# Varying a nanobody against anaerobic ribonucleoside-triphosphate reductase activating protein

The target was anaerobic ribonucleoside-triphosphate reductase activating protein, a radical SAM enzyme that generates the reductase's glycyl radical. The binder was a 116-residue nanobody, numbered here sequentially rather than by an antibody convention.

Target sequence: MLRYLNYNIVFQEVPDEVTLAIHISQCPHRCKGCHSPILQQNSGEYLNESVLDHLLHTYQNAITCICFMGGDANPKEVERLALYVKQHSNIQTAWYSGSVKIPEYCNILAFDYIKIGPYIDHLGGLNDRTTNQRFYAVRNGTLIDITNRFQKKQALSMLSYV

Starting nanobody: EVQLQASGGGLVQAGGSLRLSCAASRSLSDFKAMGWYRQAPGKQRELVASILSGGSTFYPDSVKGRFAISRDNAENTVYLQMNSLKPEDTAVYYCNTLLRGLGEFWGQGTQVTVSS

Co-folded model of the target and the binder:
Amino acid sequence: MLRYLNYNIVFQEVPDEVTLAIHISQCPHRCKGCHSPILQQNSGEYLNESVLDHLLHTYQNAITCICFMGGDANPKEVERLALYVKQHSNIQTAWYSGSVKIPEYCNILAFDYIKIGPYIDHLGGLNDRTTNQRFYAVRNGTLIDITNRFQKKQALSMLSYV
Amino acid sequence: EVQLQASGGGLVQAGGSLRLSCAASRSLSDFKAMGWYRQAPGKQRELVASILSGGSTFYPDSVKGRFAISRDNAENTVYLQMNSLKPEDTAVYYCNTLLRGLGEFWGQGTQVTVSS
Repeated sequence: MLRYLNYNIVFQEVPDEVTLAIHISQCPHRCKGCHSPILQQNSGEYLNESVLDHLLHTYQNAITCICFMGGDANPKEVERLALYVKQHSNIQTAWYSGSVKIPEYCNILAFDYIKIGPYIDHLGGLNDRTTNQRFYAVRNGTLIDITNRFQKKQALSMLSYV
Repeated sequence: EVQLQASGGGLVQAGGSLRLSCAASRSLSDFKAMGWYRQAPGKQRELVASILSGGSTFYPDSVKGRFAISRDNAENTVYLQMNSLKPEDTAVYYCNTLLRGLGEFWGQGTQVTVSS
């Protein structure tokens, strides 16, 4: 079982998608400088098909993607819920995992996008060229690394000064 | 680089109407989404209307039935028609777009003030 604290619509976390990010609690990772320390606690509402039905009913015309932010305490449950979204909508699915790798048992076909890598303060996040994090698109059952999509914004921002 | 220019704000009496325009400096044919947001003093920015590339529109309950988003591809412009305005709609209104491959861009705000 998974719990979530809240959700919001975001534009940057999944390239080219308007994403409903669901912030899952009980993060087993104790990352130094974690941006969401409340998510390390066992709090929030249960995340299940009833909640996903409500979110799809309410938001499917506003979003193109649902992202499960966390859930490393129960990766099979994240997978199960992502498959539910795919089976009951045309909404794409994404997973933000803090694990160093995708588990070998994971059915990556449950997702259209997967991020891996814990946050390491001196390496930074996806926007930093030094990052240990990787962001993949899942295409035809394979992982395509598109992490550079997060780093091109920095280059475009620098050009705007000229 | 994409510049968005929002305009059409102003002072209006409660119950009145305004039409906001957001003109883009380049073609919006590659858009994934376009939206209007508002921010009142001391409050967080909130979505009030959006349109996805497939044509789907969304409105929160606070404005549903009163606000309408539309676009004109030939003019690279997105509109927000605001009807039955209330004092609670007073805010700075911002437009944004998500362009495939380029990311998220925001316009400068336009002030809407609804007097009672």

The site had two main parts. One ran from the target's strand residue Ile9 through a loop bearing Phe11, Gln12, Asp16, Glu17 and Val18. The other comprised helical residues Thr58 to Ala62, followed by Ile63 and Thr64. All structures were computed, and each change was judged from a predicted interface rather than a measurement.

Initially, the nanobody's CDR2 residues Leu52, Ser56 and Phe58 lay against the helix end, while Lys32 in CDR1 formed a salt bridge with the target's Glu17. CDR3 met the acidic loop through Leu98, Gly101 and Glu104, and framework Tyr37 rested on the target's Phe11. Each mutant was built on and compared with the best design so far, called the template.

## 1. Positions 56 and 58

Changing serine 56 to leucine and phenylalanine 58 to tyrosine strengthened the modelled interaction. Leu56 kept serine's contact with the target's Asn61, offering it more nonpolar surface. The ring at 58 moved from the target's Tyr59 and Ala62 to Asn61 and Ala62, and the binder's Leu98 gained a contact with the target's Val18. Closer packing may explain the gain, though neither change was isolated. This mutant became the template.

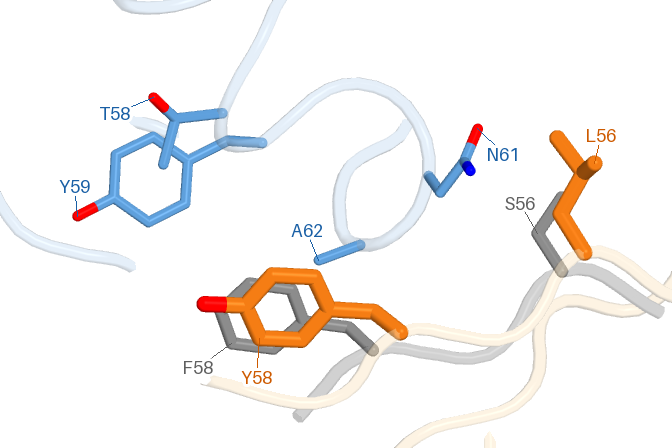
Serine 56 to leucine and phenylalanine 58 to tyrosine near the target's Thr58, Tyr59, Asn61 and Ala62, with old side chains gray, new ones orange and target residues blue. In every panel, a dashed line is a polar contact in that particular model; some don't hold up in repeat predictions, and the text doesn't count them.

## 2. Positions 52 and 103

Leucine 52 to arginine, with glycine 103 to arginine, was predicted to destabilize the complex severely. Leu52 had rested against the target's Ala62 and Thr64, whereas Gly103 in CDR3 had no consistent partner. The mutant could not be placed reliably. A long, charged side chain seemed ill suited to that small patch, but either arginine could have contributed.

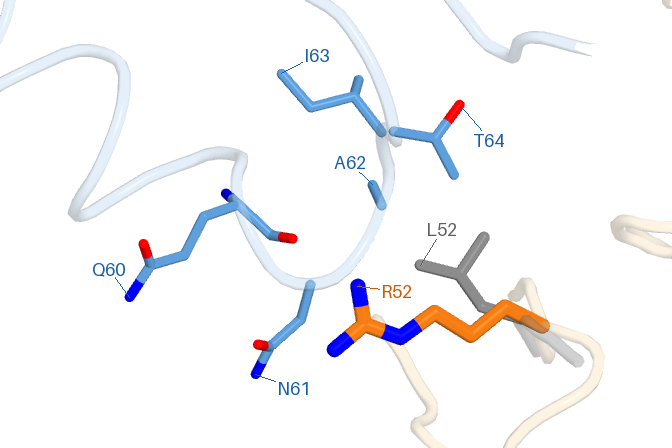
Leucine 52 to arginine, overlaid on the template's pose, near target residues Gln60 to Thr64.

## 3. Positions 32 and 58

The modelled interaction became much weaker with lysine 32 to tyrosine and tyrosine 58 to glutamate. No dependable pose emerged. The pair removed both the charge that met the target's Glu17 and the ring that covered its Asn61 and Ala62, so the loss could have arisen on either side of the site.

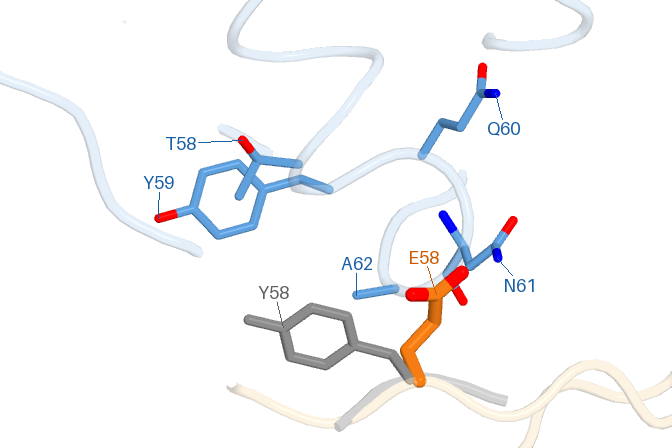
Tyrosine 58 to glutamate, overlaid on the template's pose, beside target residues Thr58 to Ala62.

## 4. Positions 50 and 52

Serine 50 to threonine and leucine 52 to phenylalanine, both in CDR2, were together expected to reduce affinity. The nanobody shifted position. Ser50 had only grazed the target's Ala62, but Thr50 met Phe11. Phe52 reached Ile9, Val18, Ala62 and Ile63, a nonpolar surface suited to a ring, while leaving Thr64.

The binder's Ala33 and Leu47 picked up the target's Phe11 and Ile9, respectively, and Leu56 traded Asn61 for Tyr59. However, the salt bridge from the binder's Lys32 and the packing of its Tyr37 on the target's Phe11 were lost. The new contacts apparently did not compensate, and the template was kept.

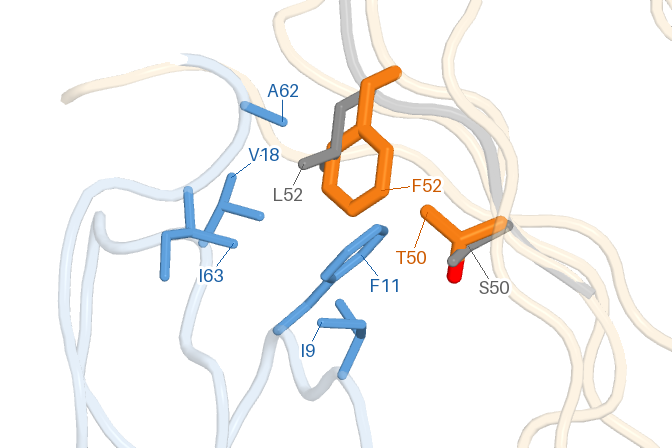
Serine 50 to threonine and leucine 52 to phenylalanine, with the old binder overlaid on the new pose, near the target's Ile9, Phe11, Val18, Ala62 and Ile63.

## 5. Position 50

Serine 50 to lysine was expected to reduce affinity sharply. Serine had sat just within reach of the target's Ala62, and with lysine the pose became uncertain. There may have been little room here, and the nearby nonpolar surface offered no obvious partner for a charge.

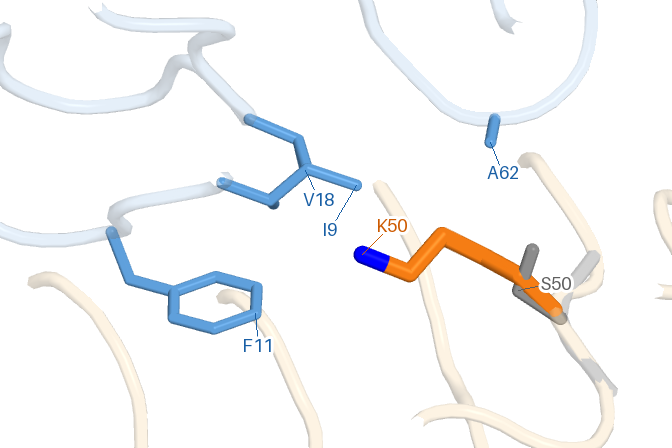
Serine 50 to lysine, overlaid on the template's pose, near the target's Ile9, Phe11, Val18 and Ala62.

## 6. Position 56

With leucine 56 to valine, the modelled interaction weakened greatly. Leucine had lain against the target's Asn61, while the valine mutant had no trustworthy placement. Shorter reach alone was an unlikely reason, since serine had made that contact at the start. Valine's branching next to the backbone may have disturbed the CDR2 turn.

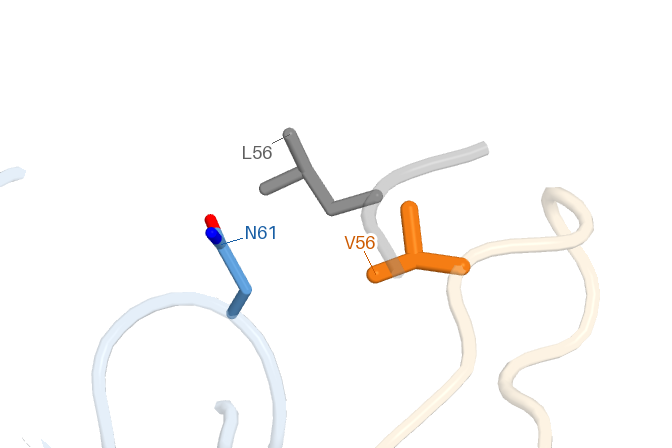
Leucine 56 to valine beside the target's Asn61.

## 7. Positions 57 and 100

Threonine 57 to serine and arginine 100 to lysine were jointly predicted to destabilize the complex greatly. Thr57 in CDR2 had only brushed the target's Asn61, as Arg100 in CDR3 had Asp16. Both changes were conservative, and these marginal contacts did not explain why a reliable pose was lost.

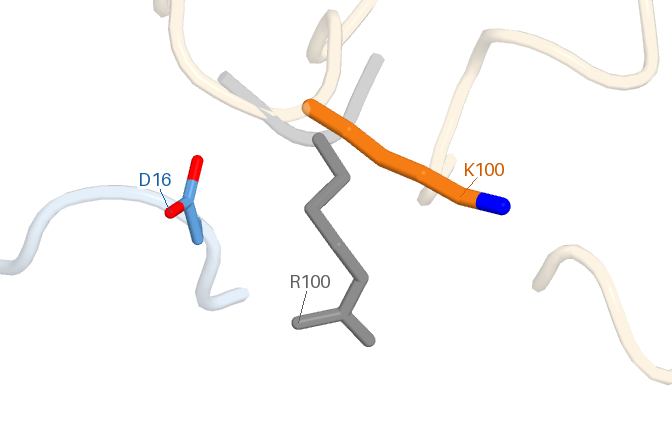
Arginine 100 to lysine near the target's Asp16.

## 8. Positions 52 and 98

A large drop in affinity was expected from leucine 52 to valine combined with leucine 98 to asparagine. Leu52 had covered the target's Ala62 and Thr64, and Leu98 had lain along Asp16, Glu17 and Val18. Shortening one and making the other polar plausibly thinned the packing on both halves of the site, leaving the orientation unresolved.

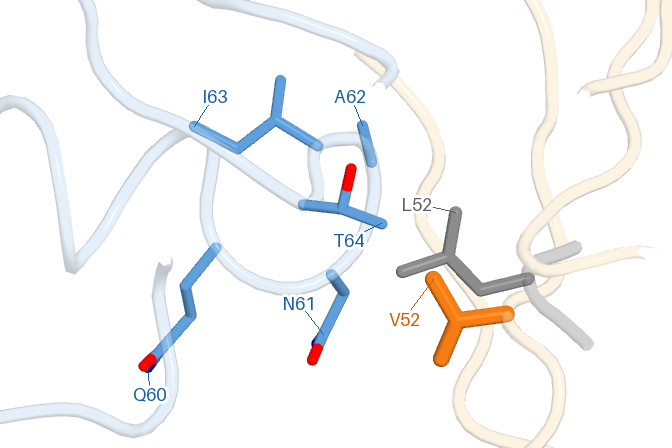
Leucine 52 to valine near target residues Gln60 to Thr64.

## 9. Positions 57 and 58

Changing threonine 57 to methionine and tyrosine 58 to serine made the modelled interaction far weaker. No convincing pose remained. Serine could hardly replace a ring spanning the target's Asn61 and Ala62, although methionine's effect at the more peripheral position could not be separated from that loss.

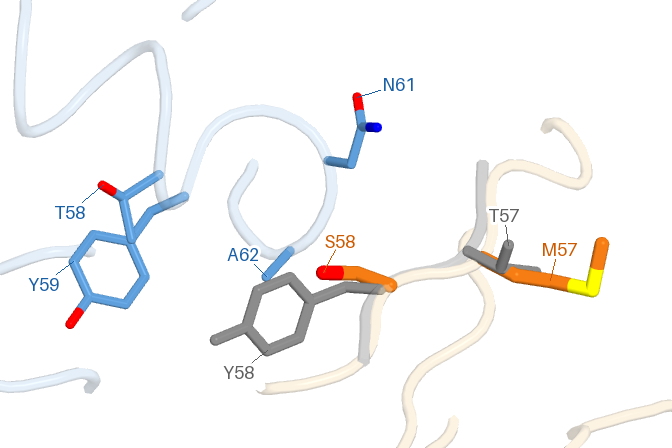
Threonine 57 to methionine and tyrosine 58 to serine, overlaid on the template's pose, near the target's Thr58, Tyr59, Asn61 and Ala62.

## 10. Positions 32 and 58

Lysine 32 to serine, together with tyrosine 58 to histidine, was predicted to destabilize the complex markedly. Serine could not reproduce lysine's salt bridge to the target's Glu17, and histidine offered Asn61 and Ala62 a smaller, more polar ring. Either might account for the poorly defined pose.

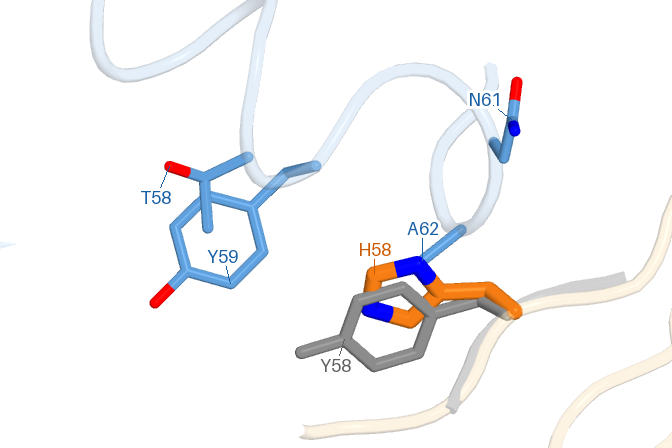
Tyrosine 58 to histidine, overlaid on the template's pose, near the target's Thr58, Tyr59, Asn61 and Ala62.

## 11. Positions 52 and 101

The mutant carrying leucine 52 to valine and glycine 101 to leucine was expected to lose much affinity. Its placement was unreliable. Gly101 had hydrogen-bonded to the target's Asp16 through its backbone, and a side chain might have restricted the conformation needed. The shorter residue facing the target's Ala62 and Thr64 was another possible cause.

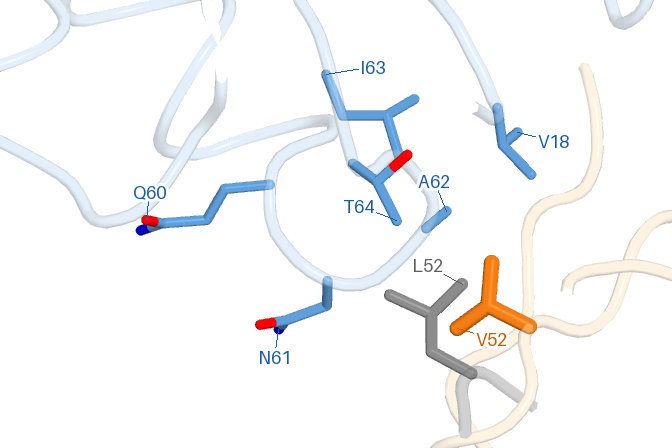
Leucine 52 to valine near the target's Val18 and Gln60 to Thr64.

## 12. Position 98

Leucine 98 to lysine greatly weakened the modelled interaction. A positive charge might seem a good match for the target's Asp16 and Glu17, yet it yielded no credible pose. Leucine had packed against those residues and Val18, suggesting that this position called for nonpolar shape more than charge.

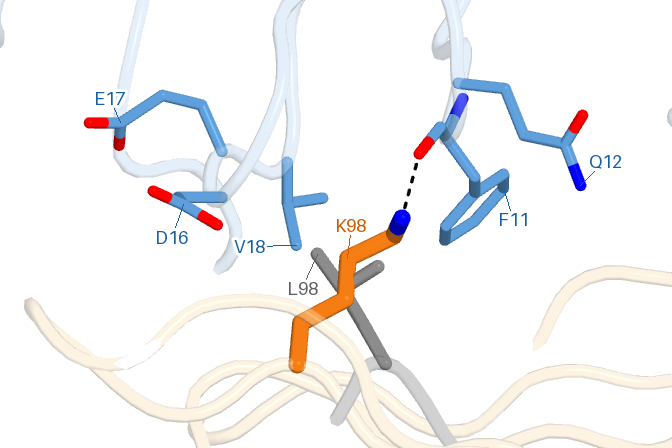
Leucine 98 to lysine among the target's Phe11, Gln12, Asp16, Glu17 and Val18.

## 13. Position 52

On its own, leucine 52 to arginine was predicted to destabilize the complex severely. The pose was again indeterminate, so mutant 2 had not needed its second arginine to fare badly. The target's Ala62 and Thr64, which leucine had covered, probably could not accommodate a bulky charged group.

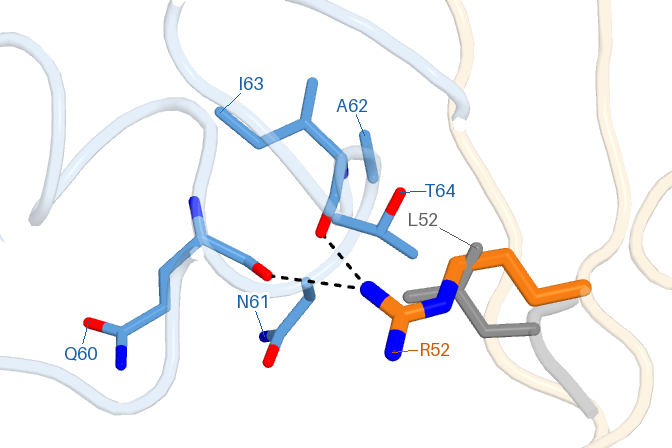
Leucine 52 to arginine near target residues Gln60 to Thr64.

## 14. Positions 32 and 100

Expected affinity fell steeply with lysine 32 to glutamine and arginine 100 to tyrosine. Both changes removed positive charge near the acidic loop, and no firm pose was found. The lost salt bridge to the target's Glu17 was the likelier cause, since Arg100 had scarcely met Asp16, but the pair could not settle this.

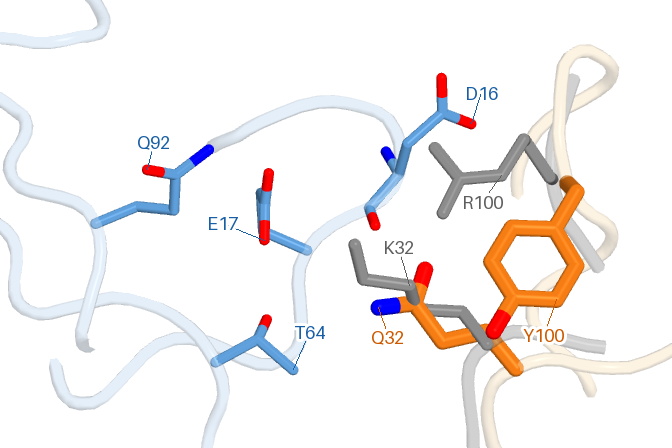
Lysine 32 to glutamine and arginine 100 to tyrosine, with the target's Asp16, Glu17, Thr64 and Gln92.

## 15. Positions 56 and 58

Leucine 56 to alanine plus tyrosine 58 to tryptophan left the modelled interaction much weaker. Both original residues had contacted the target's Asn61. Alanine offered less surface and tryptophan may have crowded the helix end, but without a reliable pose these remained guesses.

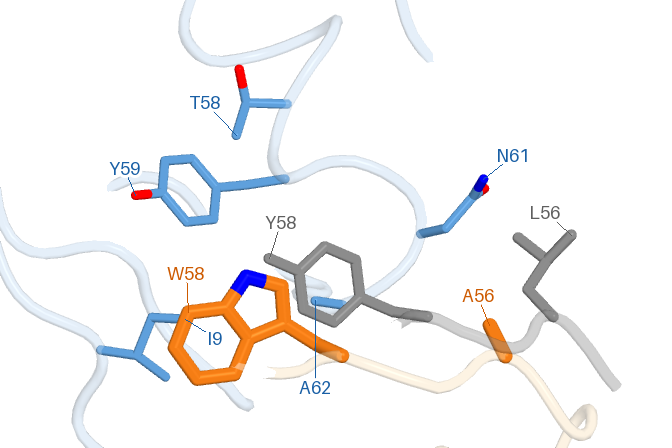
Leucine 56 to alanine and tyrosine 58 to tryptophan near the target's Ile9, Thr58, Tyr59, Asn61 and Ala62.

## 16. Positions 100 and 101

Arginine 100 to glutamine and glycine 101 to isoleucine were predicted to cause a large loss of complex stability. The mutant had no well-defined placement. Isoleucine may have strained the backbone that bonded to the target's Asp16, while glutamine removed a nearby positive charge.

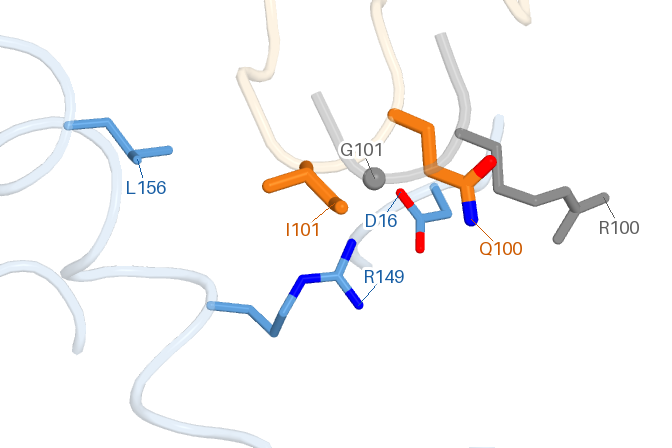
Arginine 100 to glutamine and glycine 101 to isoleucine, with the target's Asp16, Arg149 and Leu156.

## 17. Position 50

Serine 50 to threonine alone was expected to reduce affinity greatly. One added methyl group near the target's Ala62 left the pose unresolved, again suggesting limited room. The same change had cost less in mutant 4, perhaps because Phe52 supported a different arrangement there.

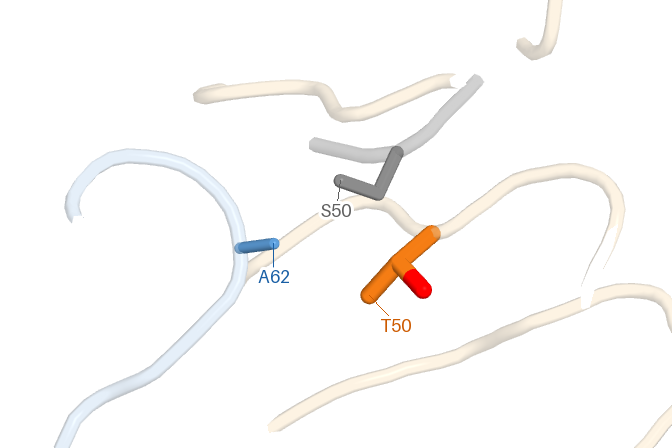
Serine 50 to threonine near the target's Ala62.

## 18. Position 57

With threonine 57 to isoleucine, the modelled interaction became stronger. Both residues only grazed the target's Asn61, so the contacts did not explain the gain. Isoleucine retained threonine's branching and may have steadied the CDR2 strand between Leu56 and Tyr58. This mutant became the template.

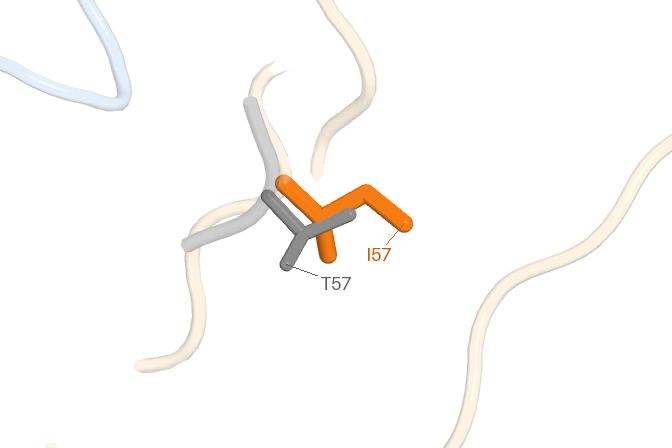
Threonine 57 to isoleucine, with no target residue close enough to be drawn.

## The resulting design

Mutant 18 was the best design, carrying serine 56 to leucine, threonine 57 to isoleucine and phenylalanine 58 to tyrosine. Its modelled interaction was far stronger than the starting nanobody's, and its interface was predicted with confidence.

Final nanobody: EVQLQASGGGLVQAGGSLRLSCAASRSLSDFKAMGWYRQAPGKQRELVASILSGGLIYYPDSVKGRFAISRDNAENTVYLQMNSLKPEDTAVYYCNTLLRGLGEFWGQGTQVTVSS

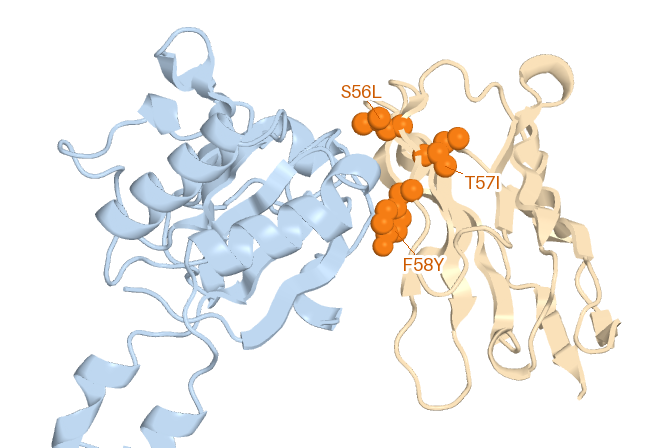
The final complex, with the target pale blue, the binder pale orange and side chains that differ from the start as orange spheres.

## What the target wants

At the target's helix end, the predictions favored uncharged packing: the binder's Leu52 against Asn61, Ala62 and Thr64, Leu56 against Asn61, and Tyr58 across Tyr59, Asn61 and Ala62. They also favored a small serine at 50 and isoleucine at 57.

At the acidic loop, the preferred model kept the binder's Lys32 paired with Glu17, Leu98 along Asp16 to Val18, and the Gly101 backbone bonded to Asp16. The binder's Tyr37, Glu104 and Trp106, never varied, surrounded the target's Phe11.

Single changes argued against lysine or threonine at 50, arginine at 52, valine at 56 and lysine at 98. Replacing Lys32, Tyr58, Arg100 or Gly101 was also disfavored, though only in paired changes. Overall, the predictions favored refining CDR2 while preserving the existing salt bridge and keeping new charges out of the packing positions.